Q: The target is a NIPSNAP domain-containing protein from Actinomycetota: MGITAVTTWECTPASLPVLVEGSREAAPLHESMGAKNARLLRDSHGSNTVAHYALDFDSHEAYGAFIDAMRAHEWWSQLEAAVAEAHPNVLLKGTTVYYDVLSG

The starting binder is an antibody Fv, numbered sequentially along each chain: VH: EVHLVESGGGLVQPGRSLRLSCAASGFTFRLYRMHWVRQAPGKGLEWVSDISMFGGLKGYADSVKGRFTVSRDNAKNSLYLQMNSLRGEDTAIYYCAKLAVDEDDLDYYYMDVWGQGTTVTVSS VL: DIQMTQSPILLSASVGDRVTITCRASQSIGKYLNWYQQRTNGSPRLLIYAASRLHSGVPSRFSGSGSGTDFTLTINSLQPDDEADYYCQQYYDGYKLTFGAGTRLEIK

The predicted pose of the binder on its target:
């Protein structure tokens, strides 16, 4: 059963380019750690203060292995420093894990 | 005030190495992609290299690939260009530049801040 | 690689004139084109991005137009401080950016 992990970000409109560039750098690294189909989504008709970074995984086990690899990588400490320096203009709101009931 | 200052240029013989530095101030350096662009005497601008926010993605012009290495130290707000196996055609003013992305249309990129440049002369 | 051809190489004009600089790409680049100004002994400075969008703080006498392969920078009512070299720059090919060879604008 495939899953999707969605991390929600809140940012000012002026800070959105930072999130985009950070996601472009992170996506190939995350895919090397077992993530698939990395994407950064924003509302097409709503406020542009929220964005969602989504990754697909083949299983919860694959997601767990990804989390362990990601937290051990130097990229993680760079992300933590960037978030601290961008505060409060870029906020990490949380991660929710879903499974797709329509595709099975 | 956003400010970029290049240093490390000089006169070197062909085949030698040189390391350029770019010191950044007035903005949160680690949040921006950075570029090196050079300009030979009496010539136009030539893109040399770029580096992503955390150094995970690097690009090089074909003319310098394998000889030059871009790096950054985000704790020191500094960008570097290691130039090995220097040739006469590498003689130029070297600029560092900050990449900006248009907040309304995220496909549009431009270099909004440039340093003053540092001169590299490769001569026998 | 995408080559950018600028013309003229040298342009001489008077204060108050309207001048036009052209840039041609070797293949279609949509609107992924920027214009930069470089004064004598100065660093490059962004004027126009996305072919026609004026960068913040740039005087409105500067304008850009074009798409695909043919692009134009226009300076209306030329001022003494407009004496400079002008460069177009494409970014369509991602990491392989290229600049035009430049146009030198001299004020009589």
């Amino acid at each position: 059963m495939g899953i999707t992990a969605v991390t929600t970000w809140e940012c000012t409109p002026a800070s959105l380019p930072v999130l985009v560039e950070g996601s472009r750098e992170a996506a190939p690294l995350h895919e090397s750690m077992g993530a698939k189909n990395a994407r950064l989504l924003r509302d097409s008709h709503g406020s542009n203060t929220v964005a969602h970074y989504a990754l697909d995984f083949d299983s919860h086990e694959a997601y767990g292995a990804f989390i362990d690899a990601m937290r051990a990588h130097e990229w993680w400490s760079q992300l933590e420093a960037a978030v601290a320096e961008a505060h409060p203009n870029v906020l990490l709101k949380g991660t929710t894990v879903y499974y797709d009931v329509l595709s099975g | 005030e956003v400010h970029l200052v290049e240093s490390g240029g000089g006169l070197v013989q062909p085949g030698r190495s040189l390391r350029l530095s770019c010191a950044a101030s007035g903005f949160t350096f680690r949040l921006y992609r950075m570029h090196w662009v050079r300009q030979a005497p009496g010539k136009g601008l030539e893109w040399v290299s770029d580096i992503s926010m955390f150094g995970g993605l690097k690009g090089y012009a074909d003319s310098v690939k394998g000889r030059f290495t871009v790096s950054r130290d985000n704790a020191k707000n500094s960008l570097y260009l290691q130039m090995n196996s220097l040739r006469g055609e590498d003689t130029a003013i070297y600029y560092c530049a900050k990449l900006a992305v248009d907040e309304d249309d995220l496909d549009y990129y431009y270099m909004d801040v440039w340093g003053q440049g540092t001169t590299v002369t490769v001569s026998s | 690689d995408i080559q950018m051809t600028q013309s003229p190489i040298l342009l001489s004009a008077s204060v108050g004139d309207r001048v036009t600089i052209t840039c041609r790409a070797s293949q279609s680049i949509g609107k992924y084109l920027n214009w930069y100004q470089q004064r004598t002994n100065g660093s490059p400075r962004l004027l126009i991005y996305a072919a026609s969008r004026l960068h913040s703080g740039v005087p409105s006498r500067f304008s850009g137009s074009g798409s695909g392969t043919d692009f134009t920078l226009t300076i209306n009512s030329l001022q003494p401080d407009d004496e400079a070299d002008y460069y177009c720059q494409q970014y369509y090919d991602g990491y392989k950016l290229t600049f035009g060879a430049g146009t030198r604008l001299e004020i009589k």

Where do they meet?

A: On a mostly helical patch of the target, through the heavy-chain CDRs. CDR-H1 reaches target V18, E21, A82 and E85. CDR-H2 surrounds target E25 and extends toward W75 and L79, while CDR-H3 covers target A14 to R24. All structures and binding effects here come from computation, not measurement. Each mutant is built on the running best and compared with it.

Q: Would you expect heavy-chain M53Q to help this binder engage the target?

A: No, it is predicted to hinder engagement greatly. The CDR-H2 methionine lies against target E21 and G22. Glutamine keeps the backbone hydrogen bond to target E25 and adds bonds to the backbone of V18 and G22, but heavy-chain E103 loses its bond to target A14. The new polar contacts may not repay the cost of shedding water.

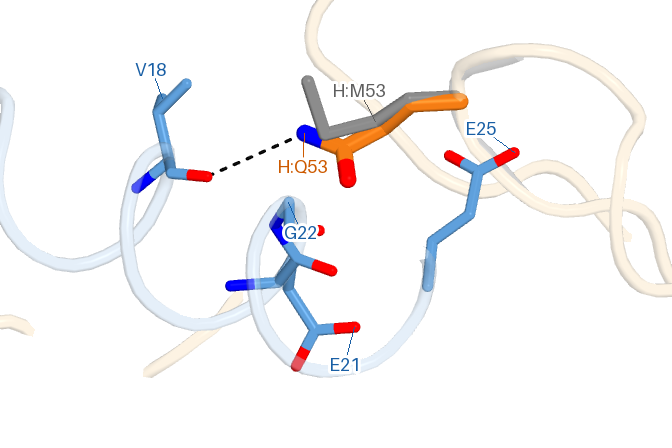
Heavy-chain M53Q near target V18, E21, G22 and E25, with the old side chain gray, the new one orange and target residues blue. These views use one predicted model apiece and draw its polar contacts as dashes; only those that persist from model to model count as bonds in the text.

Q: If heavy-chain Y109L were made, would binding suffer?

A: Yes, predicted binding suffers. This CDR-H3 tyrosine rests against target E21 and hydrogen-bonds to E21 and R24. Leucine makes no lasting contact, and the heavy-chain E103 bond to target A14 goes too. A purely hydrophobic side chain may be a poor neighbour for these charges.

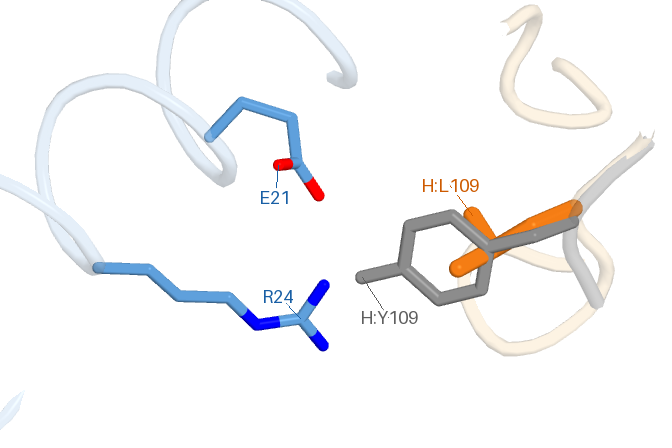
Heavy-chain Y109L with target E21 and R24.

Q: Can you tell me whether heavy-chain G55D improves or worsens binding?

A: It worsens it sharply in the prediction. The glycine's backbone hydrogen-bonds to target E25, and the mutant cannot be placed reliably on the target. Aspartate could repel E25 or strain a turn that suits glycine.

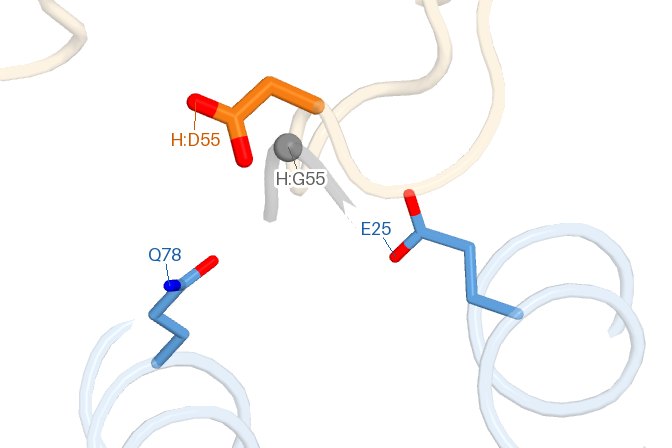
Heavy-chain G55D with target E25 and Q78.

Q: Tell me if heavy-chain L31V+L57E compromises binding.

A: Yes, modelled binding is badly compromised. In CDR-H1, valine keeps leucine's contact with target V18 but no longer reaches A82. In CDR-H2, L57 lies against target E25, whereas glutamate only grazes E25 and P28. Heavy-chain R33 and E103 also lose their links to target E21 and A14. Lost packing and added negative charge are both plausible causes, and this mutant cannot separate them.

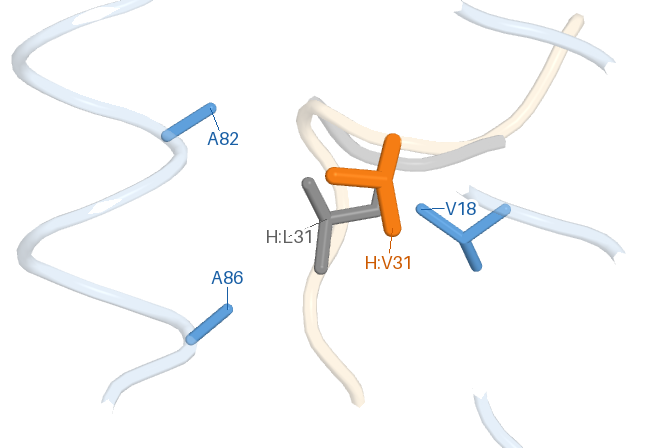
Heavy-chain L31V with target V18, A82 and A86.

Q: I'm thinking about heavy-chain F54R. Worth it?

A: Probably not; binding is predicted to fall steeply. The phenylalanine nestles among target E25, W75, Q78, L79 and A82, and with arginine no dependable binding position emerges. That largely hydrophobic pocket probably suits a ring better than a charge, even with E25 nearby.

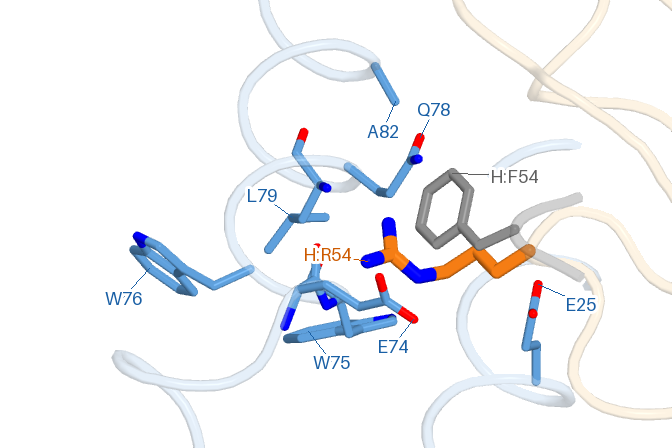
Heavy-chain F54R laid onto the earlier design's pose, with target E25, W75, Q78, L79 and A82.

Q: Would you expect heavy-chain D107W to help engagement?

A: No, it should hinder it severely. This CDR-H3 aspartate only brushes target R24, yet the mutant's placement becomes uncertain. So faint a contact doesn't explain the drop; the bulky ring might disturb the loop.

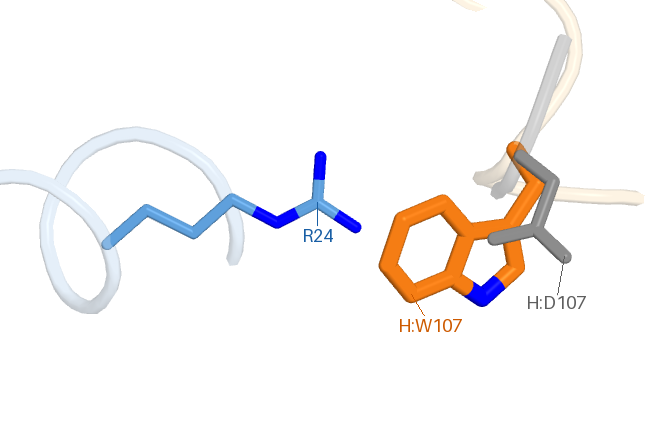
Heavy-chain D107W laid onto the earlier design's pose, with target R24.

Q: If heavy-chain V101R were made, would binding suffer?

A: Yes, a large loss is predicted. In CDR-H3, valine and arginine both touch target P17 and E21, but arginine gains no salt bridge. Heavy-chain R30 slips off target A81, and heavy-chain E103 loses its bond to target A14. A long, charged side chain seems hard to accommodate here.

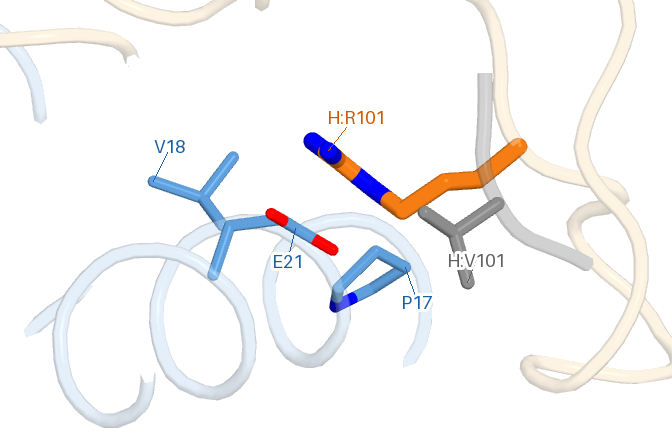
Heavy-chain V101R with target P17, V18 and E21.

Q: Does heavy-chain M53L+Y109W improve or worsen binding?

A: It worsens computed binding greatly. The mutations replace the methionine against target E21 and G22 and the tyrosine bonded to target E21 and R24, and the resulting complex is too uncertain to interpret. Leucine's branching or tryptophan's bulk might fit poorly, but neither is tested alone.

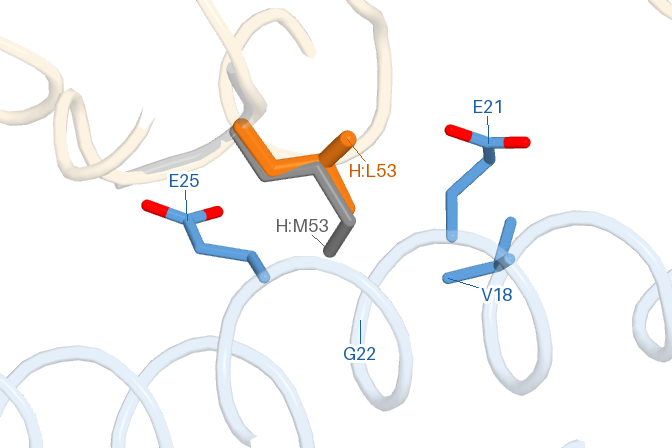
Heavy-chain M53L with target V18, E21, G22 and E25.

Q: Tell me if heavy-chain L57F+D107N compromises binding.

A: Yes, heavily, according to the prediction. A larger ring replaces the leucine beside target E25, and the aspartate near target R24 loses its charge. With no trustworthy arrangement of the complex, the loss can't be assigned to either mutation.

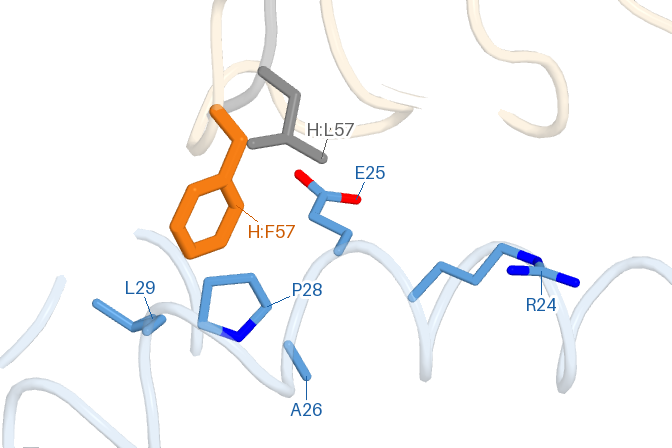
Heavy-chain L57F with target R24, E25, P28 and L29.

Q: I'm thinking about heavy-chain V101L. Worth it?

A: Probably, yes. A gain in binding is predicted. Valine touches target P17 and E21, while leucine reaches P17 and V20, a more hydrophobic pairing. Heavy-chain L106 also gains a backbone hydrogen bond to target R24. Given the arginine result, extra reach seems useful here when it is nonpolar. This becomes the running best.

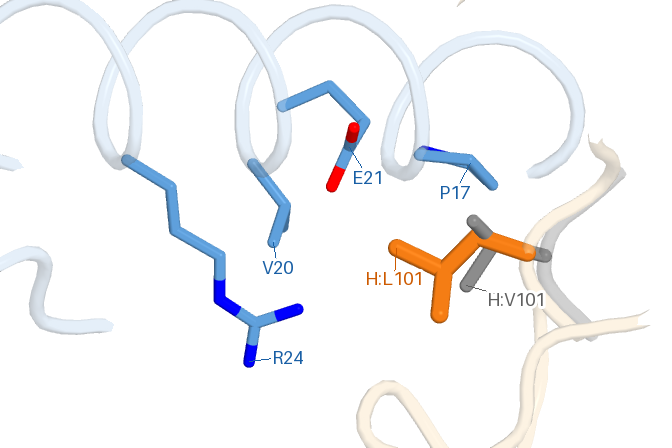
Heavy-chain V101L with target P17, V20, E21 and R24.

Q: Would you expect heavy-chain T28S to help engagement?

A: Yes, it should help. The CDR-H1 threonine simply rests against target E85, whereas serine also hydrogen-bonds to it. Heavy-chain L31 picks up target A86, though heavy-chain R30 loses its bond to target Q78. Dropping the methyl may let the hydroxyl face the carboxylate. T28S joins V101L in the running best.

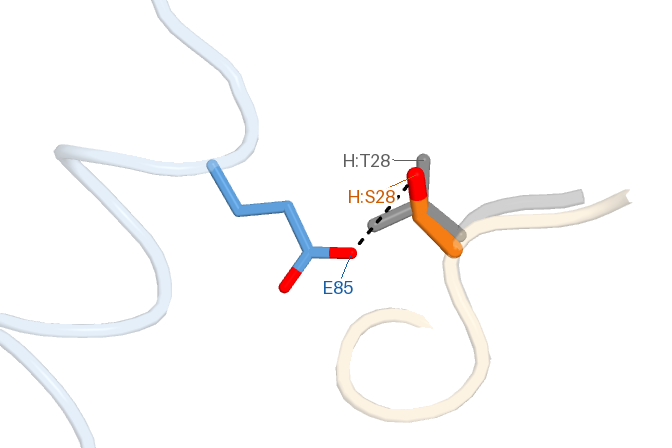
Heavy-chain T28S with target E85.

Q: If heavy-chain Y32F were made, would binding suffer?

A: No, it is expected to hold steady. Neither ring makes lasting contact with the target from this CDR-H1 position, so the hydroxyl appears dispensable. The running best keeps tyrosine.

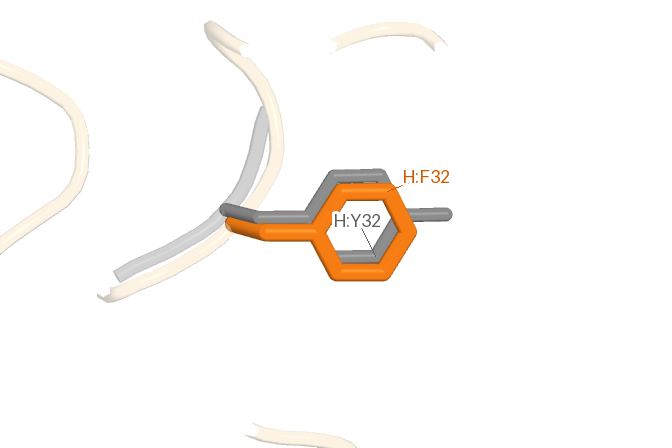
Heavy-chain Y32F, with no target residue close enough to be drawn.

Q: Can you tell me whether heavy-chain S52D improves or worsens binding?

A: It worsens predicted binding by a wide margin. The CDR-H2 serine hydrogen-bonds to target E25, and aspartate puts a negative charge there instead. Heavy-chain F54 loses its backbone bond to E25, heavy-chain M53 shifts from target E21 to E25, and heavy-chain L31 leaves target A86. Repulsion probably unsettles the loop's grip.

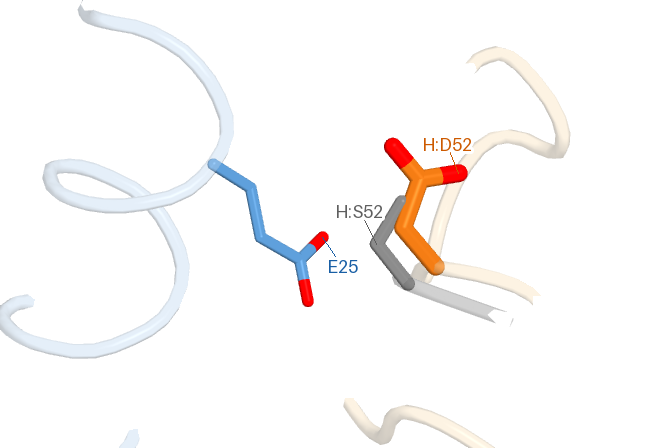
Heavy-chain S52D with target E25.

Q: Tell me if heavy-chain E103D compromises binding.

A: No, modelled binding is about the same. The shorter CDR-H3 side chain still touches target P17 but loses the hydrogen bond to the A14 backbone. Heavy-chain L106 gains contact with target R42, while heavy-chain D107 loses a salt bridge it makes to target R24 in the running best. The A14 bond therefore seems an unlikely sole cause of the earlier losses. E103 stays.

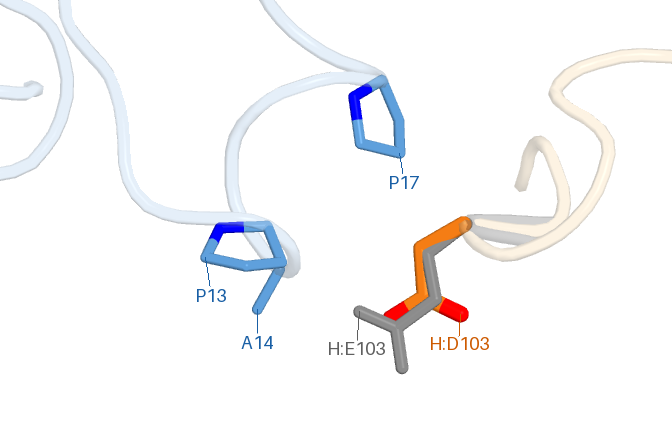
Heavy-chain E103D with target P13, A14 and P17.

Q: I'm thinking about heavy-chain R33S. Worth it?

A: Not for binding; no change is expected. The CDR-H1 arginine forms a salt bridge with target E21, which serine hardly reaches. The bridge may earn little more than it costs to pull both charges from water. The running best keeps R33.

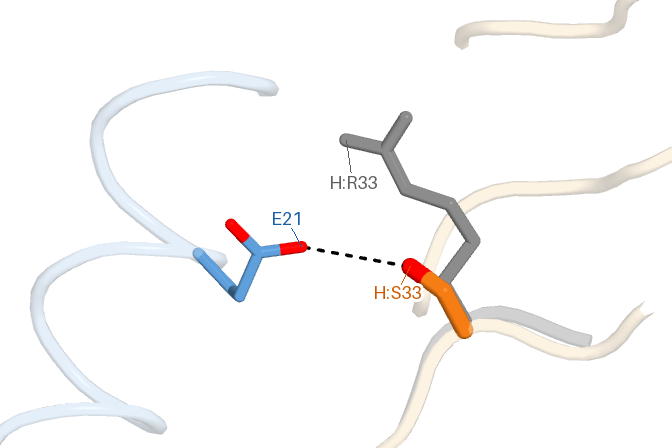
Heavy-chain R33S with target E21.

Q: Would you expect heavy-chain G56L+D107K to help engagement?

A: Yes, it should help. In CDR-H2, leucine keeps glycine's backbone bond to target E25 and adds side-chain contact with E25, L29 and W75. Lysine gives up the salt bridge to target R24 and finds no steady partner. Heavy-chain E103 now touches target A14 without hydrogen-bonding, and heavy-chain L106 trades its bond to target R24 for contact with R42. The new hydrophobic packing is a plausible source of the gain, but neither mutation is isolated. Both enter the running best.

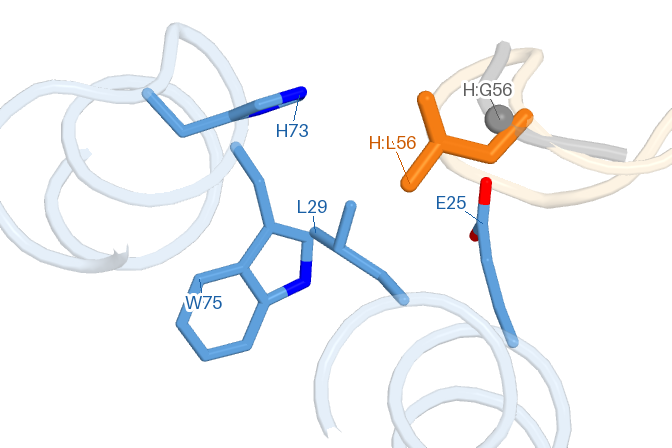
Heavy-chain G56L with target E25, L29, H73 and W75.

Q: If heavy-chain Y109E were made, would binding suffer?

A: No, it is predicted to hold steady. Tyrosine's hydrogen bonds to target E21 and R24 disappear, and glutamate sits near the like-charged E21, while heavy-chain L101 gains contact with E21. The contacts don't explain why this is tolerated and leucine is not. Polarity may matter, or the mutations adopted since then. Y109 stays.

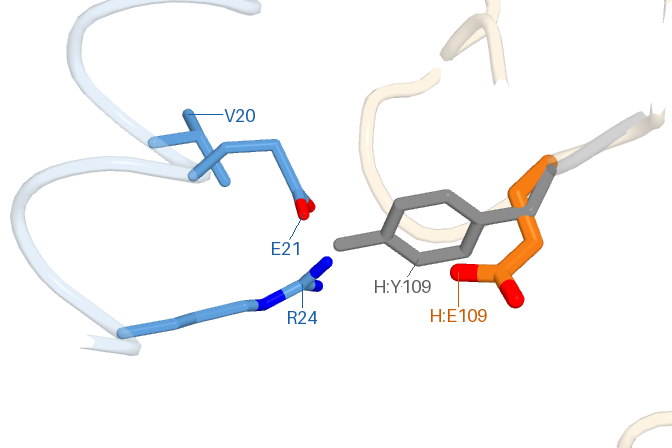
Heavy-chain Y109E with target V20, E21 and R24.

Q: Does heavy-chain F54N+G55V improve or worsen binding?

A: It worsens it greatly in the prediction. Asparagine removes the ring lying against target W75, L79 and A82, and valine puts a branched side chain where the backbone bonds to target E25. The mutant has no reliable placement. Either mutation could be responsible, since both positions also fare poorly when changed singly to other residues.

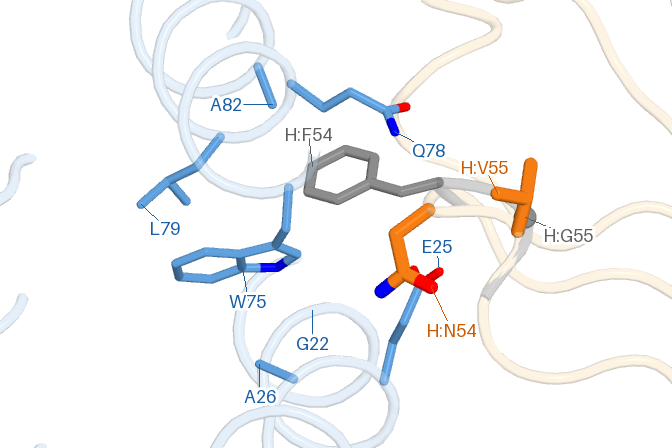
Heavy-chain F54N+G55V laid onto the earlier design's pose, with target E25, W75, Q78, L79 and A82.

Q: Which design is best overall?

A: The one carrying heavy-chain T28S+G56L+V101L+D107K, with the light chain unchanged. It is predicted to bind far better than the start, and its interface is modelled with confidence.

Its sequence is: VH: EVHLVESGGGLVQPGRSLRLSCAASGFSFRLYRMHWVRQAPGKGLEWVSDISMFGLLKGYADSVKGRFTVSRDNAKNSLYLQMNSLRGEDTAIYYCAKLALDEDDLKYYYMDVWGQGTTVTVSS VL: DIQMTQSPILLSASVGDRVTITCRASQSIGKYLNWYQQRTNGSPRLLIYAASRLHSGVPSRFSGSGSGTDFTLTINSLQPDDEADYYCQQYYDGYKLTFGAGTRLEIK

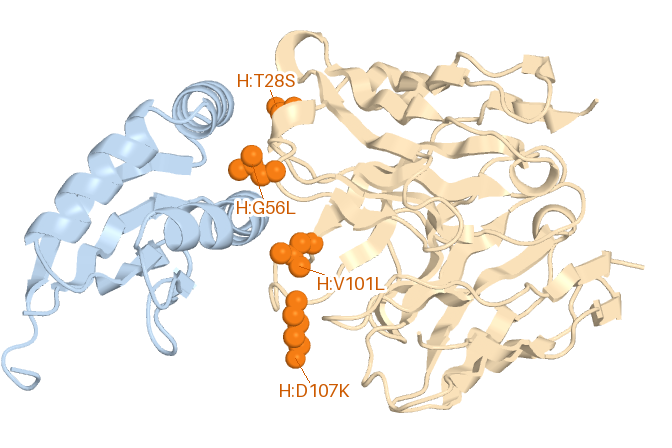
The whole final complex, with the target pale blue, the binder pale orange and side chains that differ from the start as orange spheres.

Q: What does this target want from a binder?

A: The predictions favor a CDR-H2 that cradles target E25, using the hydroxyl of heavy-chain S52 and the backbone of heavy-chain residues 53 to 56. They favor keeping heavy-chain M53 against target E21 and G22, F54 in the pocket by target W75 and L79, and glycine at heavy-chain 55.

Around that core, they favor leucine at heavy-chain 101 for target P17 and V20, and serine at heavy-chain 28 for target E85. Leucine also appears suitable at heavy-chain 56, beside target L29 and W75, and at heavy-chain 31 and 57, though that evidence comes from paired mutations. The polar contacts of heavy-chain R33, E103, D107 and Y109 look more negotiable.

The predictions argue against acidic side chains near target E25, glutamine at heavy-chain 53, arginine at heavy-chain 54 or 101, tryptophan at heavy-chain 107 and leucine at heavy-chain 109.